# Editing a minibinder against a Roadblock/LAMTOR2 domain protein

## The starting design and its pose

The starting design was a helical minibinder of 94 residues, set against a Roadblock/LAMTOR2 domain-containing protein from Chloroflexota.

Target sequence: MNTLETLIQEIRNELGADFISTDIVGMDGLSIAGGSANPDFDAAKASARFAMVMNLAAKSSDKMNMGAVDHNLVTTDQAYVITRFLGDNSYYWGLAITRNAVLGLAYILMDDYAERIWEAIPR

Starting binder sequence: GPDEPYAAYLILRGVNEASANVSRRGRERGLSSEEILERMFVLSLKGTDYLDEMDVVPDILRVGRDAVAELNRLANDDDAFDALLAEARAELAS

The two are predicted to dock like this:
């Protein structure tokens, strides 16, 4: 199991029953690593769609002179979906967790892993 | 100049207002969370197209005002929005 796969497994273990899915996604919308608790989850579709969200955020912030974007949160009836830029913002990290999760703990977990995930991306 | 940040603000405001309306109307129609999210993703794409247009036209304030008006129109017209969805789905499939 490569370094990215190991880090993803650690994240799944930390989240336990609150974990829904995660993916490491290039800004072209292509996932390079991920995992889901639901075998029917369409990671490719979700990855491409949330790349659109992250692209809008980055372009609008740049044009508004608001600086670098850190993350985006989408809250649905079923999930919190956090999408977070990594390193030089050439990739984003998507994490979906249940509404029973403590959102602040999810942010702390992502803060703890973000640099290691970025460093593990082959490039 | 000050016009670029303001035009970008108008575009973002248009996307946010349209997304709120699409979410509210979608819930009233009984749309699933997936169906509502798909609509929000399409609005994000439209917003990016308007931001890109600012790079190639001189009257960027008009781009911003046009974006607000068009996104609001789409968000309040289910038939127009459904046509936009069909176009977006066809583009992604090709």
């Amino acid at each position: 199991m490569n370094t990215l796969e190991t880090l993803i497994q650690e994240i799944r273990n930390e989240l336990g029953a609150d974990f829904i899915s995660t993916d490491i996604v290039g800004m072209d919308g292509l996932s390079i690593a991920g995992g889901s608790a639901n075998p029917d989850f369409d990671a490719a579709k979700a990855s491409a769609r949330f790349a659109m969200v992250m692209n809008l955020a980055a372009k609008s912030s740049d044009k508004m002179n608001m600086g670098a974007v850190d993350h985006n949160l989408v809250t649905t009836d079923q999930a919190y979906v956090i999408t977070r830029f990594l390193g030089d913002n050439s990739y984003y990290w998507g994490l979906a967790i249940t509404r029973n999760a403590v959102l602040g703990l999810a942010y702390i977990l992502m803060d703890d892993y973000a640099e290691r995930i970025w460093e593990a991306i082959p490039r | 100049g000050p016009d670029e940040p303001y035009a970008a603000y108008l575009i973002l405001r248009g996307v946010n207002e349209a997304s709120a309306n699409v979410s509210r109307r979608g819930r009233e129609r009984g749309l699933s969370s997936e169906e509502i999210l798909e609509r929000m993703f399409v609005l994000s794409l439209k917003g990016t197209d308007y931001l890109d247009e600012m790079d190639v036209v001189p009257d960027i304030l008009r781009v911003g005002r046009d974006a607000v008006a068009e996104l609001n129109r789409l968000a309040n017209d289910d038939d127009a929005f459904d046509a936009l969805l069909a176009e977006a789905r066809a583009e992604l499939a090709s």

Nothing described here was made or tested; all structures and binding effects are computed predictions.

The binder's first two helices lay against a largely helical stretch of the target, from Arg49 to Met64. Helix 1 reached the target's Leu56, Lys63 and Met64. Helix 2 placed Phe41 against the target's Arg49, Phe50 and Val53, while its Glu38, Asp52 and Asp55 formed salt bridges with the target's Arg49, Lys59 and Lys63, respectively.

Each design was made from, and compared with, the best one so far, called the reference.

## Valine in place of Ala8

Valine in place of Ala8 was predicted to be highly detrimental to binding, relative to the reference. Ala8, in helix 1, had rested against the target's Lys63, and the variant could not be placed with confidence. Valine adds two methyl groups close to the backbone, perhaps more than this spot could hold.

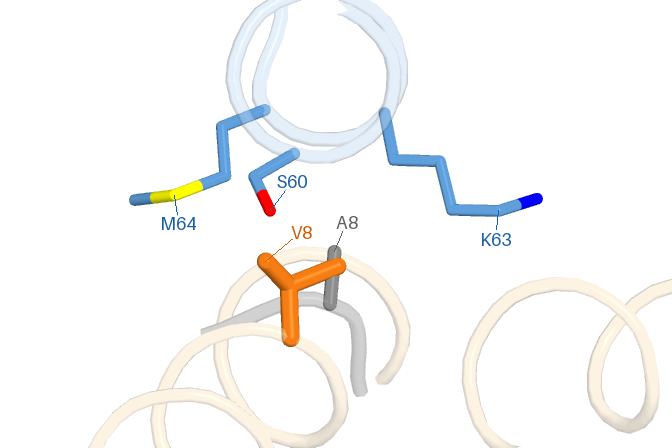
Valine in place of Ala8 near the target's Ser60, Lys63 and Met64, with the old side chain gray, the new one orange and target residues blue. Each close-up shows one of several predicted models, with close polar atoms joined by dashes; the description keeps to bonds found in a majority of the models.

## Isoleucine in place of Leu51

The variant with isoleucine in place of Leu51 was computed to bind about as strongly as the reference. Both side chains lay against the target's Lys59, Ser60 and Lys63, suggesting that either hydrocarbon shape could cover the lysine stems. Elsewhere, the binder's Glu4 gained packing with the target's Lys63, while its Ser44 lost the target's Leu56. The edit was not kept.

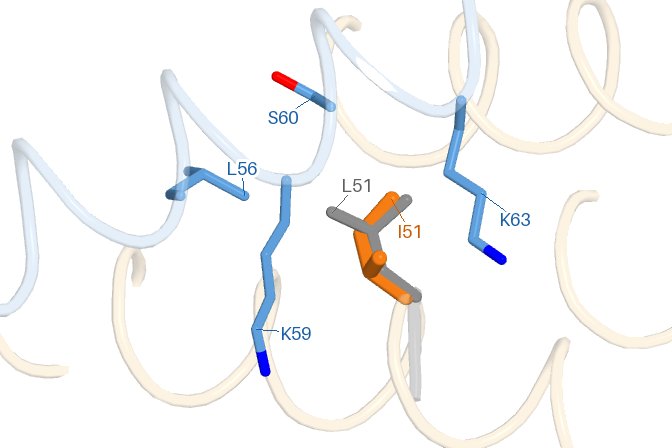
Isoleucine in place of Leu51, with the target's Leu56, Lys59, Ser60 and Lys63.

## Arginine in place of Asp52

Arginine in place of Asp52 was expected to lower affinity sharply. The aspartate, in helix 2, had formed a salt bridge with the target's Lys59. No reliable pose emerged for the variant, plausibly because an attraction had been exchanged for two positive charges facing each other.

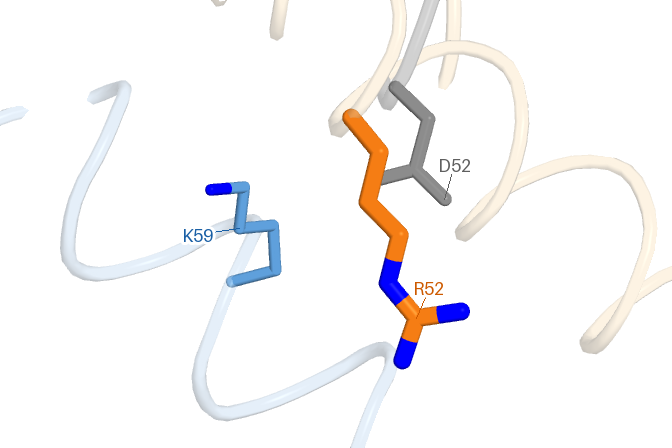
Arginine in place of Asp52, beside the target's Lys59.

## Aspartate in place of Ala8, valine in place of Tyr9 and aspartate in place of Phe41

The model suggested that aspartate in place of Ala8, valine in place of Tyr9 and aspartate in place of Phe41 together left affinity far lower than before. The original residues had met the target at Lys63, at Met64, and at Arg49, Phe50 and Val53, respectively. The variant's placement was uncertain. Losing two aromatic rings and putting charge on packing surfaces could both have hurt, but the blame could not be divided.

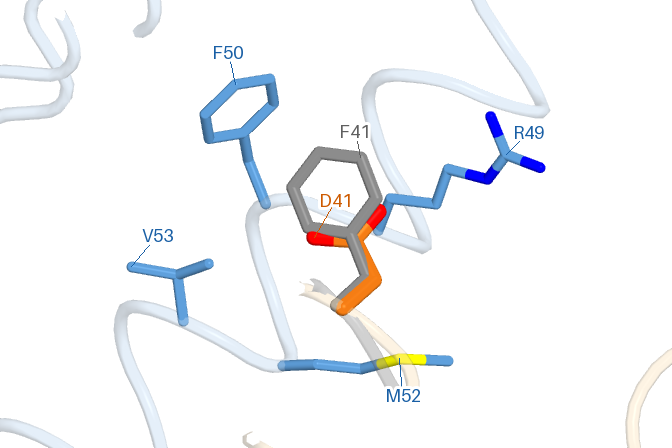
Aspartate in place of Phe41, with the variant laid onto the earlier pose by the target's Arg49, Phe50, Met52 and Val53.

## Isoleucine in place of Leu37

For isoleucine in place of Leu37, the affinity forecast was a decline from the reference. Leu37, in helix 2, had touched the target's Thr76, and the variant found no dependable position. Isoleucine has the same size but branches nearer the backbone, which may have suited the helix or its packing less well.

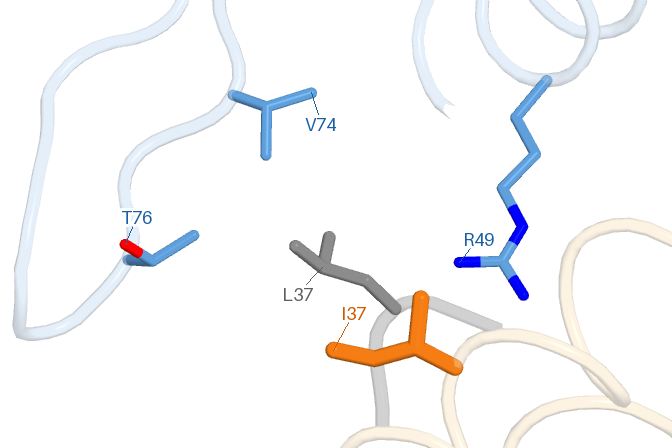
Isoleucine in place of Leu37, with the target's Arg49, Val74 and Thr76.

## Isoleucine in place of Pro5

Carrying isoleucine in place of Pro5, the binder was predicted to bind worse than the reference. The proline had sat against the target's Met64, whereas the variant's pose was unresolved. Proline often fits well at the start of a helix, and its rigid ring may have helped position this end of helix 1.

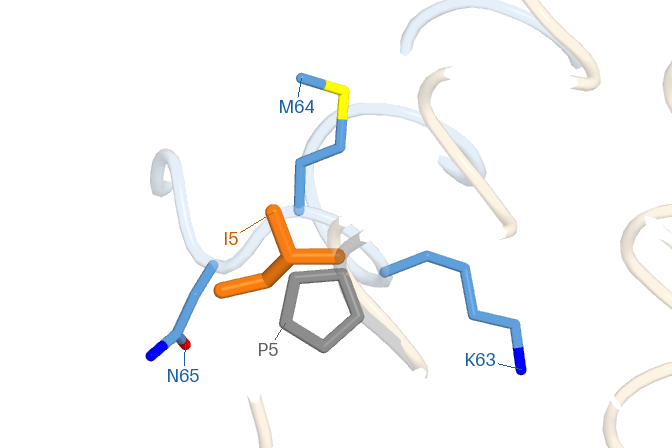
Isoleucine in place of Pro5, near the target's Lys63, Met64 and Asn65.

## Tyrosine in place of Met54

Tyrosine in place of Met54 was expected to be very damaging to binding. The methionine, in helix 2, had lain along the target's Lys63, and no trustworthy complex was obtained after the edit. A broad, stiff ring may have been unable to follow the lysine as a flexible chain could.

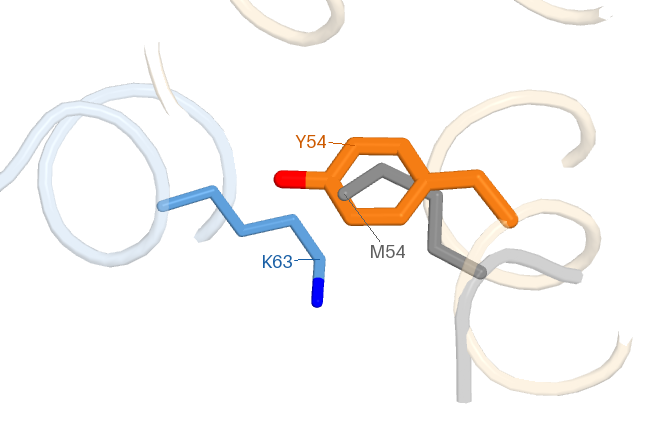
Tyrosine in place of Met54, beside the target's Lys63.

## Serine in place of Ala8

The variant with serine in place of Ala8 was predicted to bind far less strongly. Alanine's contact with the target's Lys63 again gave way to an uncertain pose. Serine adds only a hydroxyl, so together with valine it suggested a position intolerant of extra bulk, whether polar or nonpolar. Both also favor a helix less than alanine does.

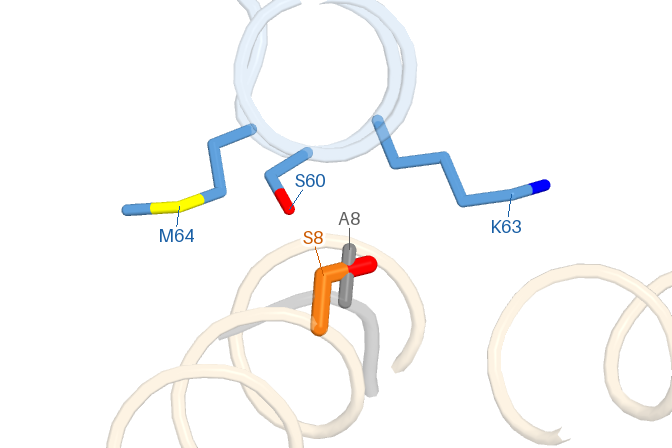
Serine in place of Ala8, with the target's Ser60, Lys63 and Met64.

## Tyrosine in place of Glu34

Tyrosine in place of Glu34 was expected to reduce affinity. The glutamate, early in helix 2, had only brushed the target's Lys45, and the variant had no secure placement. So faint a contact explained little, although losing a negative charge near a basic surface may have mattered.

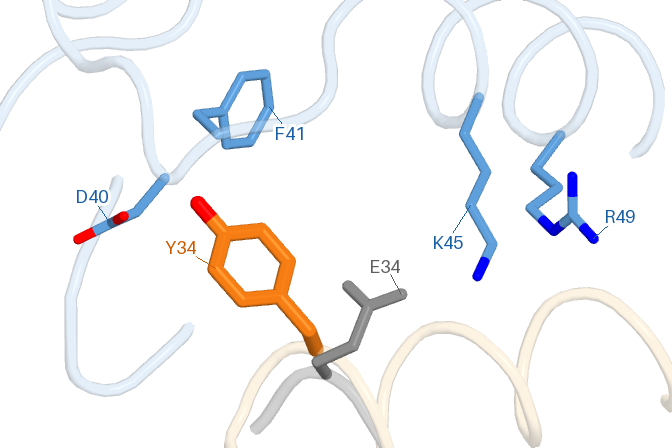
Tyrosine in place of Glu34, with the target's Asp40, Phe41, Lys45 and Arg49.

## Phenylalanine in place of Ala8, methionine in place of Leu12 and glutamate in place of Asp52

The model suggested that phenylalanine in place of Ala8, methionine in place of Leu12 and glutamate in place of Asp52 jointly left affinity much lower. Previously, Ala8 had met the target's Lys63, Leu12 had grazed its Ser60 and Met64, and Asp52 had paired with its Lys59. The new pose could not be trusted. A large ring at position 8 was a reasonable suspect, but this design did not isolate it.

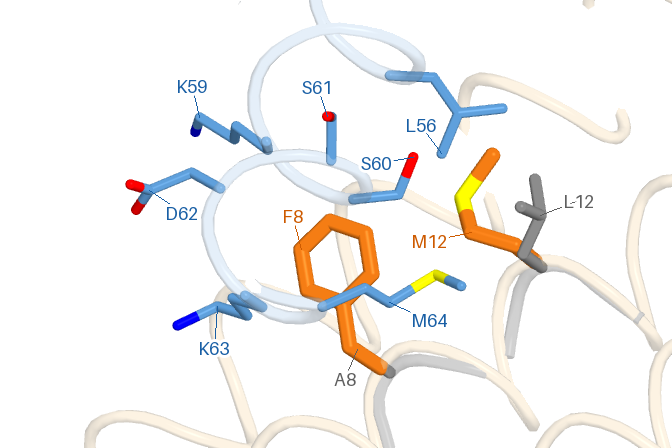
Phenylalanine in place of Ala8 and methionine in place of Leu12, with the variant laid onto the earlier pose by the target's Leu56 and Lys59 through Met64.

## Methionine in place of Val15

With methionine in place of Val15, predicted affinity showed a steep decline. Val15, in helix 1, had contacted the target's Leu56, and the variant could not be reliably positioned. Both residues are hydrophobic, so the longer chain may simply have lacked room.

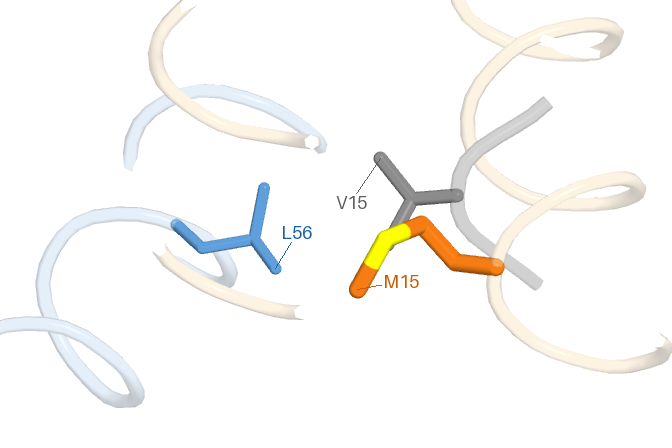
Methionine in place of Val15, beside the target's Leu56.

## Methionine in place of Leu12

Carrying methionine in place of Leu12, the binder was predicted to bind better than the reference. Leucine had only skimmed the target's Ser60 and Met64, but methionine settled against its Leu56 and Ser60. The longer, unbranched chain apparently reached a surface that leucine could not. This design became the reference, and it suggested that Met12 had not by itself spoiled the earlier combination.

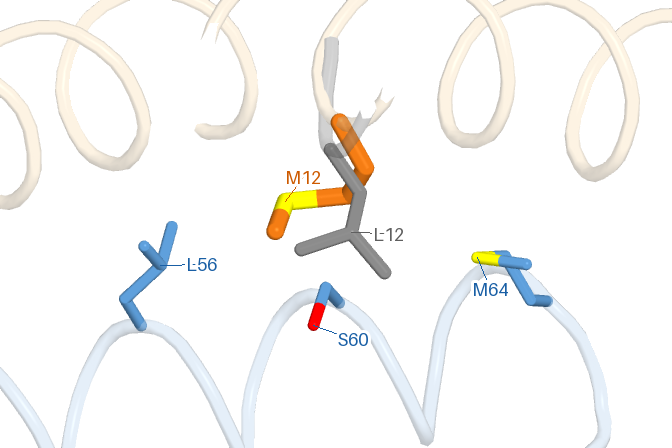
Methionine in place of Leu12, with the target's Leu56, Ser60 and Met64.

## Alanine in place of Pro5

Alanine in place of Pro5 was computed to be detrimental to binding, and was set aside. Alanine still touched the target's Met64, so the contacts did not explain the loss. As with isoleucine, the missing proline ring may have been responsible.

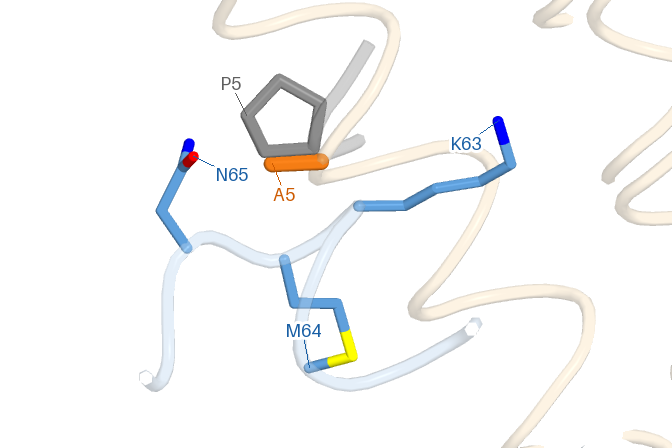
Alanine in place of Pro5, near the target's Lys63, Met64 and Asn65.

## Glycine in place of Leu61

The variant with glycine in place of Leu61 was predicted to bind less strongly. Neither residue, in helix 3, made lasting contact with the target. The effect was presumably indirect, since glycine removes packing and loosens a helix.

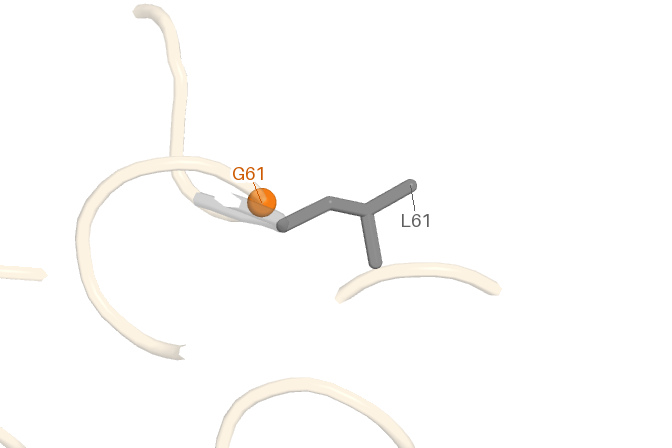
Glycine in place of Leu61, with no target residue close enough to be drawn.

## Proline in place of Leu37

Proline in place of Leu37 was expected to lower affinity greatly. Leucine's contact with the target's Thr76 gave way to a faint touch on its Arg49. The binder's Glu38 lost both its packing and its salt bridge with that arginine, and the binder's Phe41 lost the target's Phe50. Proline within a helix breaks backbone hydrogen bonding, so it may have disturbed helix 2 more severely than isoleucine had.

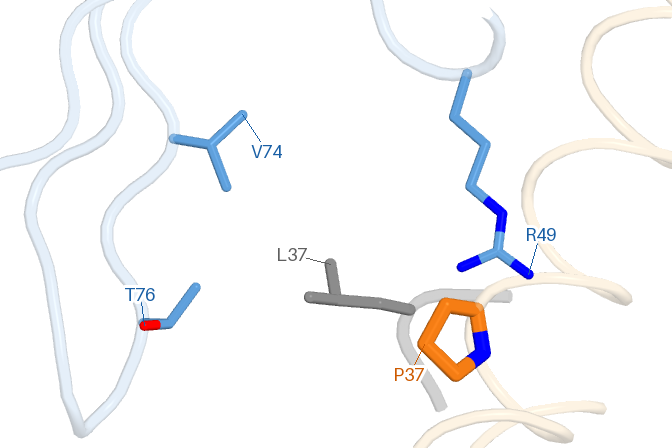
Proline in place of Leu37, with the target's Arg49, Val74 and Thr76.

## Isoleucine in place of Ser44

The model suggested that isoleucine in place of Ser44 left affinity higher than before. In the reference, this helix 2 serine already lay against the target's Met52 and Leu56. Isoleucine kept both partners and presumably matched their nonpolar surfaces better.

Nearby, the binder's Glu34 gained a salt bridge with the target's Lys45, and its Phe41 exchanged the target's Phe50 for Met52. The binder's Glu38 lost its packing and salt bridge with the target's Arg49, so those contacts appeared dispensable here. This design, retaining Met12, became the reference.

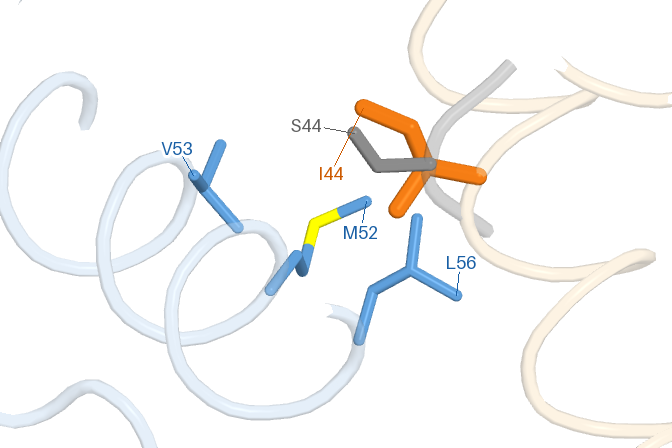
Isoleucine in place of Ser44, with the target's Met52, Val53 and Leu56.

## Alanine in place of Pro5, glycine in place of Leu45 and alanine in place of Gly47

For alanine in place of Pro5, glycine in place of Leu45 and alanine in place of Gly47, the affinity forecast was an improvement over the reference. Position 5 stayed against the target's Met64, and the binder's Ala8 now reached that methionine too. In helix 2, position 45 went from packing against the target's Met52 to scarcely meeting it, while position 47 still only grazed the target's Leu56.

These contacts did not clearly explain the gain, and no single edit could take the credit. Ala5 had been unfavorable alone in an earlier reference, so its effect may have depended on context, or the other edits may have outweighed it. All three were kept.

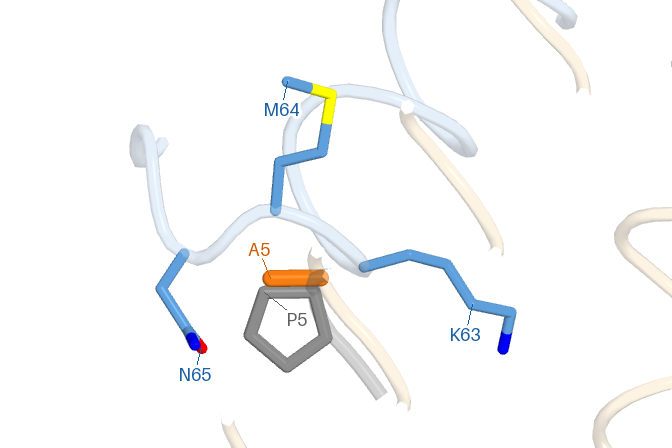
Alanine in place of Pro5 in the combined variant, near the target's Lys63, Met64 and Asn65.

## The resulting design

The best design carried Ala5, Met12, Ile44, Gly45 and Ala47. It was predicted to bind far better than the start, with a confidently modelled interface.

Final binder sequence: GPDEAYAAYLIMRGVNEASANVSRRGRERGLSSEEILERMFVLIGKATDYLDEMDVVPDILRVGRDAVAELNRLANDDDAFDALLAEARAELAS

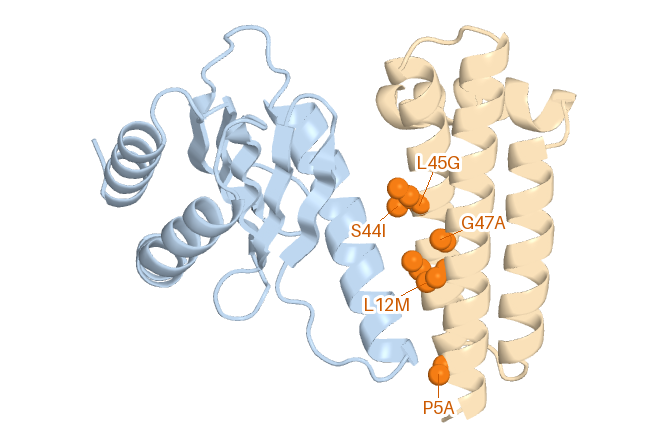
The whole final complex, with the target pale blue, the binder pale orange and side chains that differ from the start as orange spheres.

## What this target wants from a binder

The predictions favored nonpolar cover along the target's helical face. The binder's Phe41 covered the target's Arg49, Met52 and Val53, its Ile44 met Met52 and Leu56, and its long Met12 reached Leu56 and Ser60. Leucine or isoleucine served at binder position 51, against the target's Lys59 and Ser60. At the target's Lys63 and Met64, the preference was for compact alanine at binder position 8, with flexible Met54 alongside the lysine.

Around this surface, the modelled interface paired acids with the target's basic residues. The binder's Glu34 bridged to Lys45 and Arg49, its Asp52 to Lys59, and its Glu4 and Asp55 to Lys63.

The predictions disfavored anything larger than alanine at binder position 8, methionine at 15, tyrosine at 34 or 54, and a positive charge at 52. They also argued against replacing Pro5 on its own, and against edits likely to unsettle the helices, such as isoleucine or proline at 37 and glycine at 61.